Target, a bacterial DsrE family protein: MRVLLILNRQPYDGTDVTWNALRLAGKLLEKGAVVRIFLMNDAVDLAREETVKPDSYDQDLVAMLKELISKGVPVKVCGTCMARCGIHKGKPYFEGAEKATMNDLVEWVLDSDKVLTF

Starting binder, a nanobody of 126 residues: QVQLVESGGGLVQAGGSLRLSCAVSGRTDSVLTTGWFRQAPGKEREFVATIFPIQGRILYADSVKGRFTISRDTAKNMVFLQMNSLKIEDTALYYCAVKVNPLSTKPYSESGYDYWGQGTQVTVSS

Computed backbone of the complex, before any changes:
């Protein structure tokens, strides 16, 4: 079963939404699902090498994403959203996340059995 | 500790094929991200291909895409690189490498890999 997770929120926005999305991804892998993650809008900051966990959060969301990548979860990051956030202007995203377009998102949506957005 | 032994290198004519093997030992309860790198004389070591555990995601360098195929035999703890349509430019010492650090997200860079084999020579002649 192929599951696409689309993340939209700022990683450390005062909620647990991103944490639960990443936790769900991990549980889906444990159940044998094929998981893919697309970061868009403010969620593109999750792929930035210099994203810092604030003291107010217990969970290291970047580390959770990196662990998913190390297990073979493809992560794509909206290029337009990265440009708006200045990531491509000398603030690199980490190598395991791939810059992507809306066409790439369309291809993943059409090739997925379930699509969940956060 | 993890040990890696490459085999299958040799001399081959341009347009020919070779299959490289990487035997992975020392970690019997884990399947690891395993990659192939190569170093031509006078050049830096460069990424060729990698295969991830769990979902089996595969990445290739653009220069080998469509010609090389990476695969895994989990039962034998082996990773293979099938090299077809070989070119003189493919001449290099080929290394397999594994990643054990789950926080490393550098699948294309040699710095993302923790253990390396000794390498096997592939020479493509005209």
């Amino acid at each position: 079963m192929r599951v696409l997770l689309i993340l939209n929120r700022q990683p450390y926005d005062g909620t647990d939404v991103t944490w639960n999305a990443l936790r769900l991804a991990g549980k889906l892998l444990e159940k044998g699902a094929v998981v893919r993650i697309f970061l868009m809008n403010d969620a593109v900051d999750l792929a930035r090498e210099e994203t810092v966990k604030p003291d107010s959060y217990d969970q290291d969301l970047v580390a959770m994403l990196k662990e998913l990548i190390s297990k073979g979860v493809p992560v794509k990051v909206c290029g337009t959203c990265m440009a708006r956030c200045g990531i491509h202007k000398g603030k690199p995203y980490f190598e395991g996340a791939e810059k992507a377009t809306m066409n790439d998102l369309v291809e993943w949506v059409l090739d997925s059995d379930k699509v969940l957005t956060f | 500790q993890v040990q890696l032994v490459e085999s299958g290198g040799g001399l081959v004519q341009a347009g020919g094929s070779l299959r490289l093997s990487c035997a992975v030992s020392g970690r019997t309860d884990s399947v690891l991200t395993t990659g192939w790198f190569r170093q031509a004389p006078g050049k830096e070591r460069e990424f060729v291909a990698t295969i991830f555990p769990i979902q089996g995601r595969i990445l290739y360098a653009d220069s080998v895409k469509g010609r090389f195929t990476i695969s895994r035999d989990t039962a034998k703890n082996m990773v293979f690189l099938q090299m077809n349509s070989l070119k003189i430019e493919d001449t290099a010492l080929y290394y397999c490498a594994v990643k054990v650090n789950p926080l490393s997200t550098k699948p294309y860079s040699e710095s993302g890999y923790d253990y390396w084999g000794q390498g096997t020579q592939v020479t493509v002649s005209s």

The site on the target combines a helical stretch (A63, K66, E67, I69, S70 and K71), the loop that follows it (G72 to P74), a neighbouring patch formed by L29, V34 and V35, and a second loop around F94 to E98. The nanobody approaches mainly with CDR2 and CDR3. Its residues are numbered sequentially along the chain, without an antibody numbering scheme.

Every structure and binding effect described here is computed, and none has been measured. Each mutant is compared with the parent, meaning the best design up to that point.

## Positions 52 and 107

The binder's F52, in CDR2, rests against the target's S70 and G72, while its P107, in CDR3, lies against the target's E95. Is F52W+P107E worth synthesizing for tighter binding?

No, it is predicted to bind far worse. The mutant cannot be placed on the target with confidence, so its contacts are unknown. Tryptophan may be too large for the space beside G72, and a glutamate could repel E95, but either mutation might be responsible.

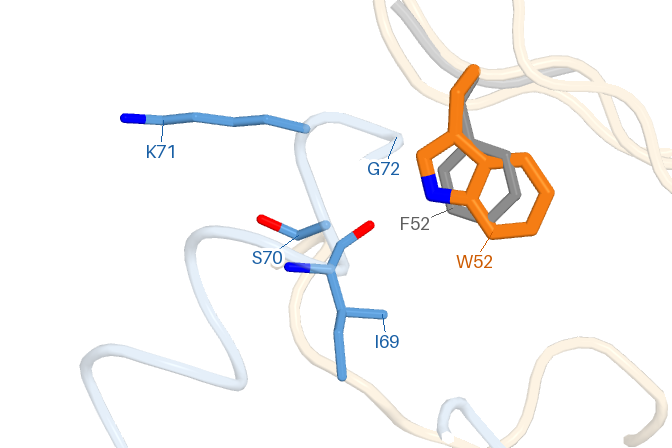
F52W is laid onto the parent's pose beside the target's I69 to G72, with the old side chain gray, the new one orange and target residues blue. These views use one predicted model apiece and draw its polar contacts as dashes; the description keeps to bonds found in a majority of the models.

## Positions 54 and 105

The binder's I54 touches the target's K71. Its T105 nestles among the target's K66, I69 and F94 and makes a backbone-to-backbone hydrogen bond with G96. Does I54M+T105A increase binding, decrease it or leave it unchanged?

Predicted binding decreases sharply, and no reliable pose emerges. Alanine would fill less of the space that threonine occupies and has no hydroxyl, while methionine is more flexible than isoleucine. Both are plausible costs.

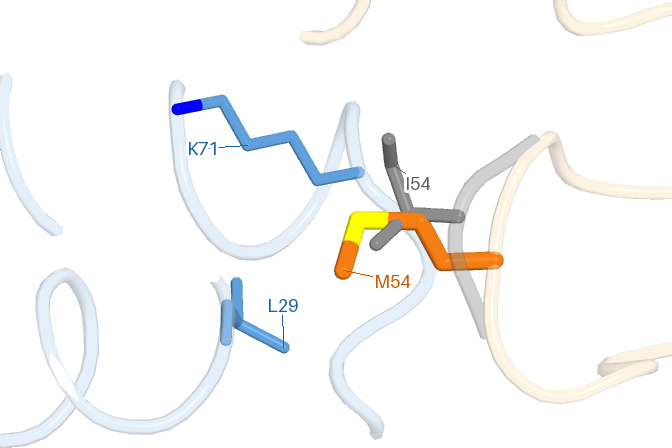
I54M is overlaid on the parent's pose near the target's L29 and K71.

## Positions 59 and 103

The binder's L59 only grazes the target's E98, whereas its L103 sits against A63 and E67 on the target helix. Is L59F+L103Y deleterious to binding?

Yes, it is predicted to be severely so, and the binding arrangement becomes uncertain. Leucine can lie snugly over a small alanine in a way that a rigid tyrosine ring perhaps cannot, although L59F may contribute too.

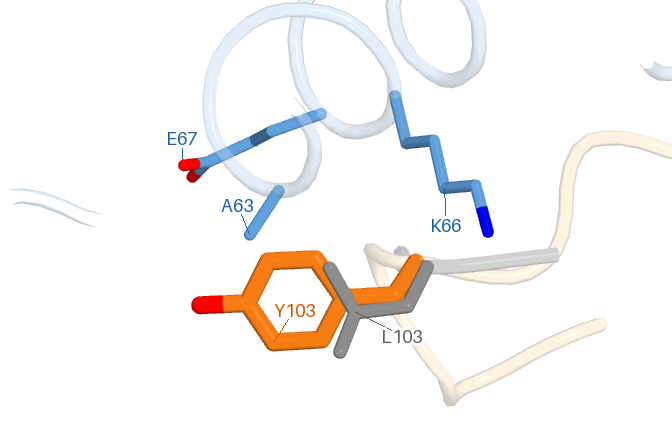
L103Y is shown with the target's A63, K66 and E67.

## Positions 103 and 105

The binder's L103 covers the target's A63 and E67, and its T105 meets K66, I69, F94 and the backbone of G96. Would L103F+T105I be worth making for a tighter grip?

No, it is expected to bind worse. With no trustworthy pose, the contacts cannot explain the loss. Both mutations add nonpolar bulk, which evidently is not enough by itself to improve this part of CDR3.

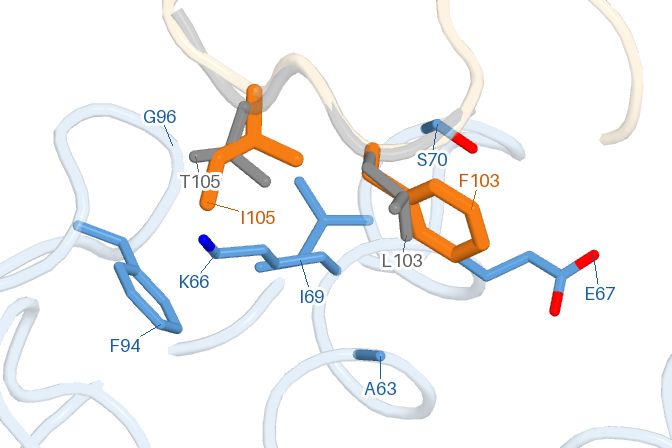
L103F and T105I are shown along the target's A63 to S70, with F94 and G96 nearby.

## Positions 55, 103 and 108

The binder's Q55 fits among the target's L29, V34, V35 and G72, hydrogen bonding to the backbone of the last two. Its L103 lies on the target helix, and its Y108 contacts the target's E95 and forms hydrogen bonds with both E95 and E98. How would you classify the effect of Q55R+L103A+Y108D on binding?

It is a large predicted decrease, with no dependable model of the complex. Arginine may not reproduce glutamine's fit, alanine gives up most of leucine's surface, and aspartate brings negative charge toward an acidic loop. Their shares cannot be separated.

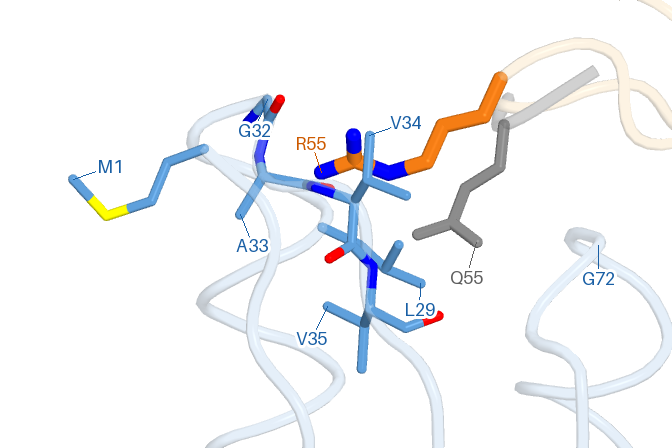
Q55R is superimposed on the parent's pose near the target's L29, V34, V35 and G72.

## Positions 54 and 104

The binder's I54 leans on the target's K71, and its S104 has no lasting contact with the target. Does I54V+S104N harm binding?

No, it is predicted to be advantageous, and this mutant becomes the parent. V54 still meets K71, and N104 still makes no steady contact. The differences lie elsewhere: the binder's T33 gains a hydrogen bond to the target's S70 backbone, and its T105 gains one to the E95 backbone. Meanwhile the P102–S70 and T105–G96 hydrogen bonds disappear, as does the packing of the binder's Y108 against E95. The loops may settle differently, but the contacts do not show which mutation helps.

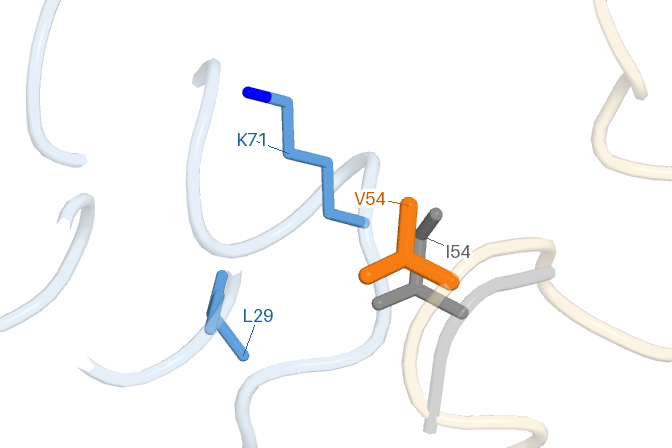
I54V is shown beside the target's L29 and K71.

## Positions 105 and 109

In the new parent, T105 touches the target's K66 and I69 and hydrogen bonds to the E95 backbone, while the binder's S109 only brushes E95. Is T105I+S109R a good candidate for synthesis?

No, it probably binds worse, according to the prediction. The binder's I105 keeps K66 and I69 and picks up F94 and a backbone hydrogen bond with G96. Its R109 forms a salt bridge with E95. These look like gains, but isoleucine has no hydroxyl, and the hydrogen bond from position 105 to E95 is gone. That loss may outweigh them.

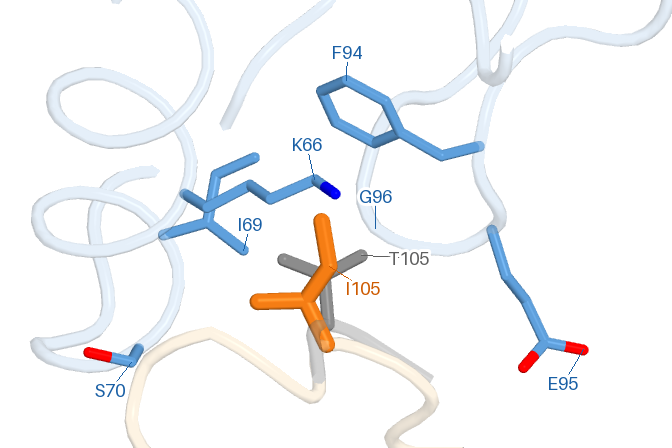
T105I is shown among the target's K66, I69, F94, E95 and G96.

## Positions 57, 105 and 109

The binder's R57 lies across the target's G72 and P74 and forms a salt bridge with E98. Its T105 links the target helix to the E95 backbone, and its S109 is at the edge of E95. Does binding rise, fall or hold with R57W+T105I+S109D?

It is predicted to fall steeply, and the mutant finds no convincing position on the target. Removing a positive charge and adding a negative one probably suits the acidic E95 and E98 poorly. The threonine hydroxyl is also missing again.

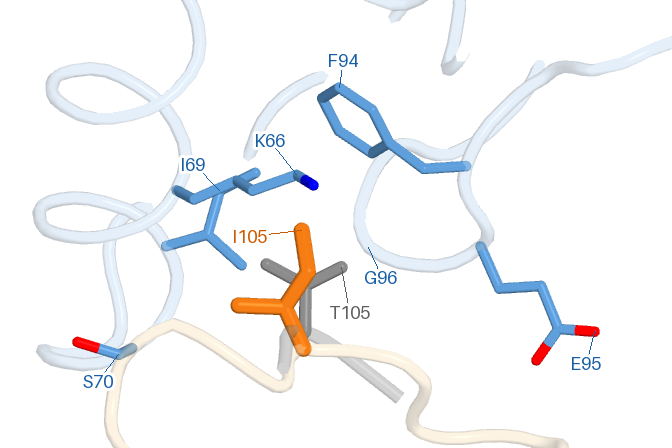
T105I is drawn with the target's K66, I69, S70 and F94 to G96.

## Positions 33, 53 and 109

The binder's T33, in CDR1, hydrogen bonds to the target's S70 backbone. Its P53 lightly touches the target's S70 and K71, and its S109 skims E95. Is T33A+P53S+S109R detrimental to binding?

No, the prediction is favorable, and all three mutations pass into the new parent. The binder's A33 and S53 make no steady target contacts, but R109 lies against E95 and forms a salt bridge with it. The binder's L32 now reaches the target's S70, and its P102 touches E67 and regains its backbone hydrogen bond to S70.

Charge pairing is a likely contributor, though the other two mutations could help by letting the loops shift. S109R also appeared in a losing mutant alongside T105I, which adds to the suspicion that isoleucine was the problem there.

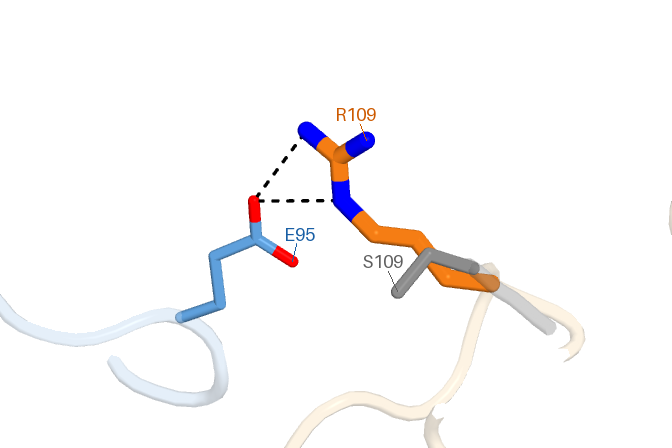
S109R is shown next to the target's E95.

## Positions 106 and 109

The binder's K106 and R109 both contact the target's E95, R109 through a salt bridge. If the goal is tighter binding, should K106D+R109K be made?

No, weaker binding is expected. D106 still touches E95 but now puts like charges close together. K109 keeps a positive charge yet loses steady contact with the target, perhaps because lysine lacks arginine's reach and broad hydrogen-bonding tip. Both changes plausibly loosen the hold on E95.

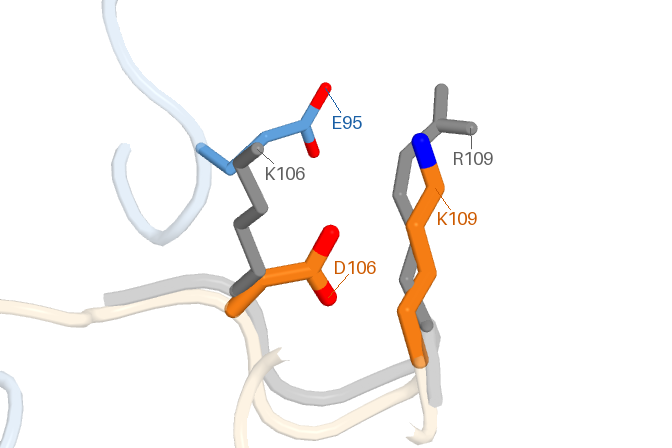
K106D and R109K are shown around the target's E95.

## Positions 32 and 103

The binder's L32 rests on the target's S70, and its L103 on the target's A63. Is binding increased, decreased or unchanged by L32A+L103T?

It is greatly decreased in the prediction. A32 hardly reaches S70, and T103 leaves A63 and only grazes K66. The binder's Q55 also loses a backbone-to-backbone hydrogen bond that the parent makes with the target's K71. The shorter side chains probably leave the helix poorly covered, with effects that spread to CDR2.

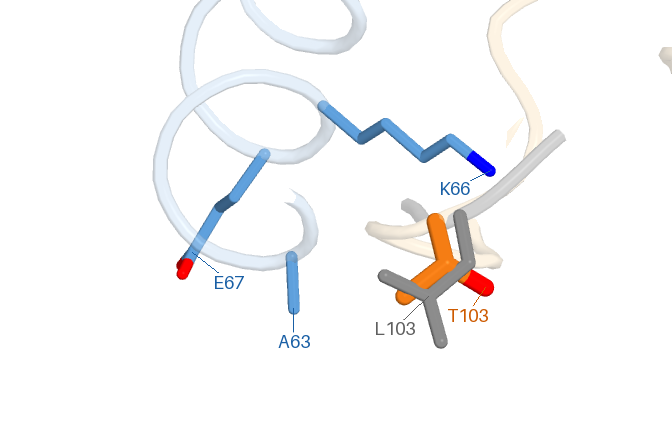
L103T is drawn beside the target's A63, K66 and E67.

## Positions 52 and 54

The binder's F52 spreads over the target's S70, K71 and G72, and its V54 meets K71. Is F52Y+V54L deleterious?

Yes, it is predicted to weaken binding. Y52 keeps the same partners, and L54 even adds the target's L29. However, the binder's Q55 loses its packing against V35 and its backbone hydrogen bond with K71. The added bulk at one or both positions may nudge Q55 out of place, so an extra contact need not mean a better fit.

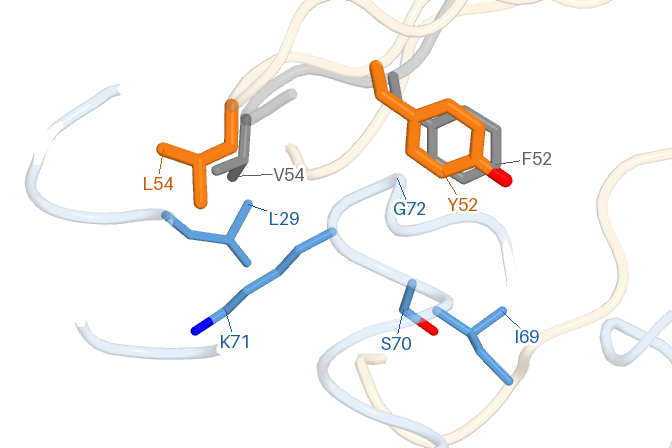
F52Y and V54L are shown with the target's L29 and I69 to G72.

## Positions 52 and 103

The binder's F52 covers the target's S70 to G72 at the end of the helix, and its L103 covers A63 further back. Would synthesizing F52L+L103V pay off in tighter binding?

No, it is expected to bind much worse, and its pose cannot be established. Both replacements remain hydrophobic, but leucine lacks the flat ring and valine has a shorter reach. Shape probably matters at one or both positions.

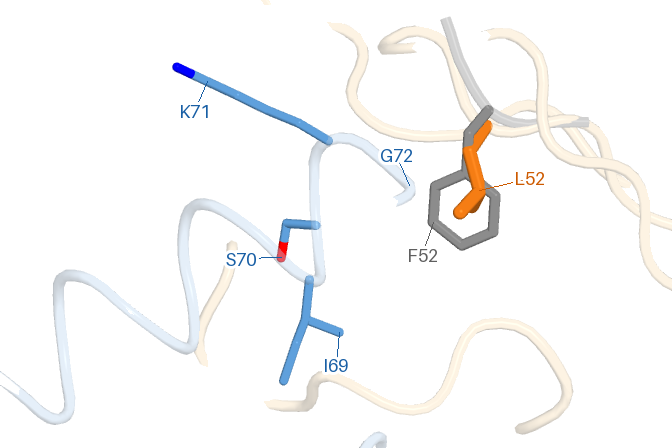
F52L is laid over the parent's pose by the target's I69 to G72.

## Positions 54 and 103

The binder's V54 contacts the target's K71, and its L103 contacts the target's A63. Which way, if any, does V54I+L103I move binding?

Predicted binding drops greatly. I54, the original residue, still meets K71. I103 loses A63 and only brushes K66 and S70, and the neighbouring binder residue P102 loses the target's E67. Isoleucine has the same atoms as leucine but branches closer to the backbone, which may keep it from reaching A63. The contacts point toward position 103, although V54I also undoes part of an earlier improvement.

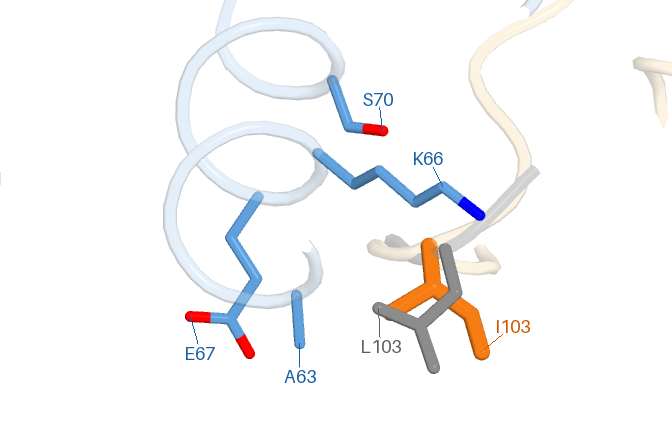
L103I is shown with the target's A63, K66, E67 and S70.

## Positions 57 and 107

The binder's R57 lies against the target's G72 and P74, with no steady salt bridge to E98 in this parent. Its P107 makes only a glancing contact with the target's G96. Is R57L+P107A harmful to binding?

No, it is predicted to help, and both mutations are kept. L57 retains G72 and P74, A107 has no steady target contact, and the binder's L32 slips off the target's S70. With no contact gained, the reason is unclear. Leucine may cover the nonpolar proline without the cost of an unpaired charge, or alanine may let CDR3 relax.

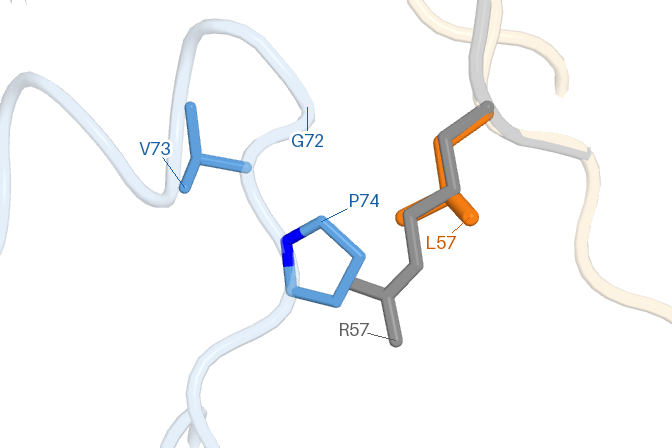
R57L is shown against the target's G72, V73 and P74.

## What the target wants

The best design overall carries T33A+P53S+I54V+R57L+S104N+P107A+S109R. It is predicted to bind far better than the starting nanobody, with a confidently modelled interface.

Its sequence is: QVQLVESGGGLVQAGGSLRLSCAVSGRTDSVLATGWFRQAPGKEREFVATIFSVQGLILYADSVKGRFTISRDTAKNMVFLQMNSLKIEDTALYYCAVKVNPLNTKAYRESGYDYWGQGTQVTVSS

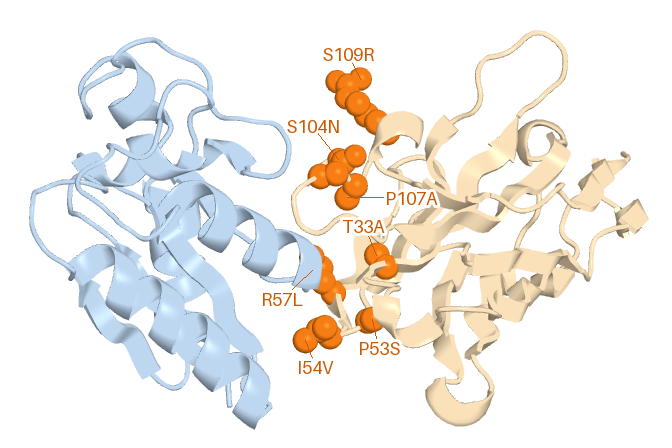
The whole final complex is shown with the target pale blue, the binder pale orange and the side chains that differ from the start as orange spheres.

Mutations were always tested in groups, so the preferences at individual positions are inferences. In CDR2, the predictions favor phenylalanine at binder position 52 over the target's S70 to G72, a compact valine at 54 against K71, and leucine at 57 over G72 and P74. They favor keeping the binder's Q55, which fits among the target's L29, V34, V35, G72 and V73 and hydrogen bonds to the backbone of V35, K71 and G72.

In CDR3, the binder's P102 offers a backbone hydrogen bond to the target's S70. The predictions favor leucine at 103 against A63, since every mutant that replaced it fared worse. They also favor threonine at 105, which touches K66 and I69 while bonding to the E95 backbone. The target's E95 is best met by positive side chains, with lysine at binder position 106 and arginine at 109.

The predictions argue against acidic residues from binder positions 106 to 109, extra bulk at 52 and 54, and the loss of the hydroxyl at 105. They also warn against treating hydrophobic side chains as interchangeable at 52 and 103, where the target helix appears to select for shape.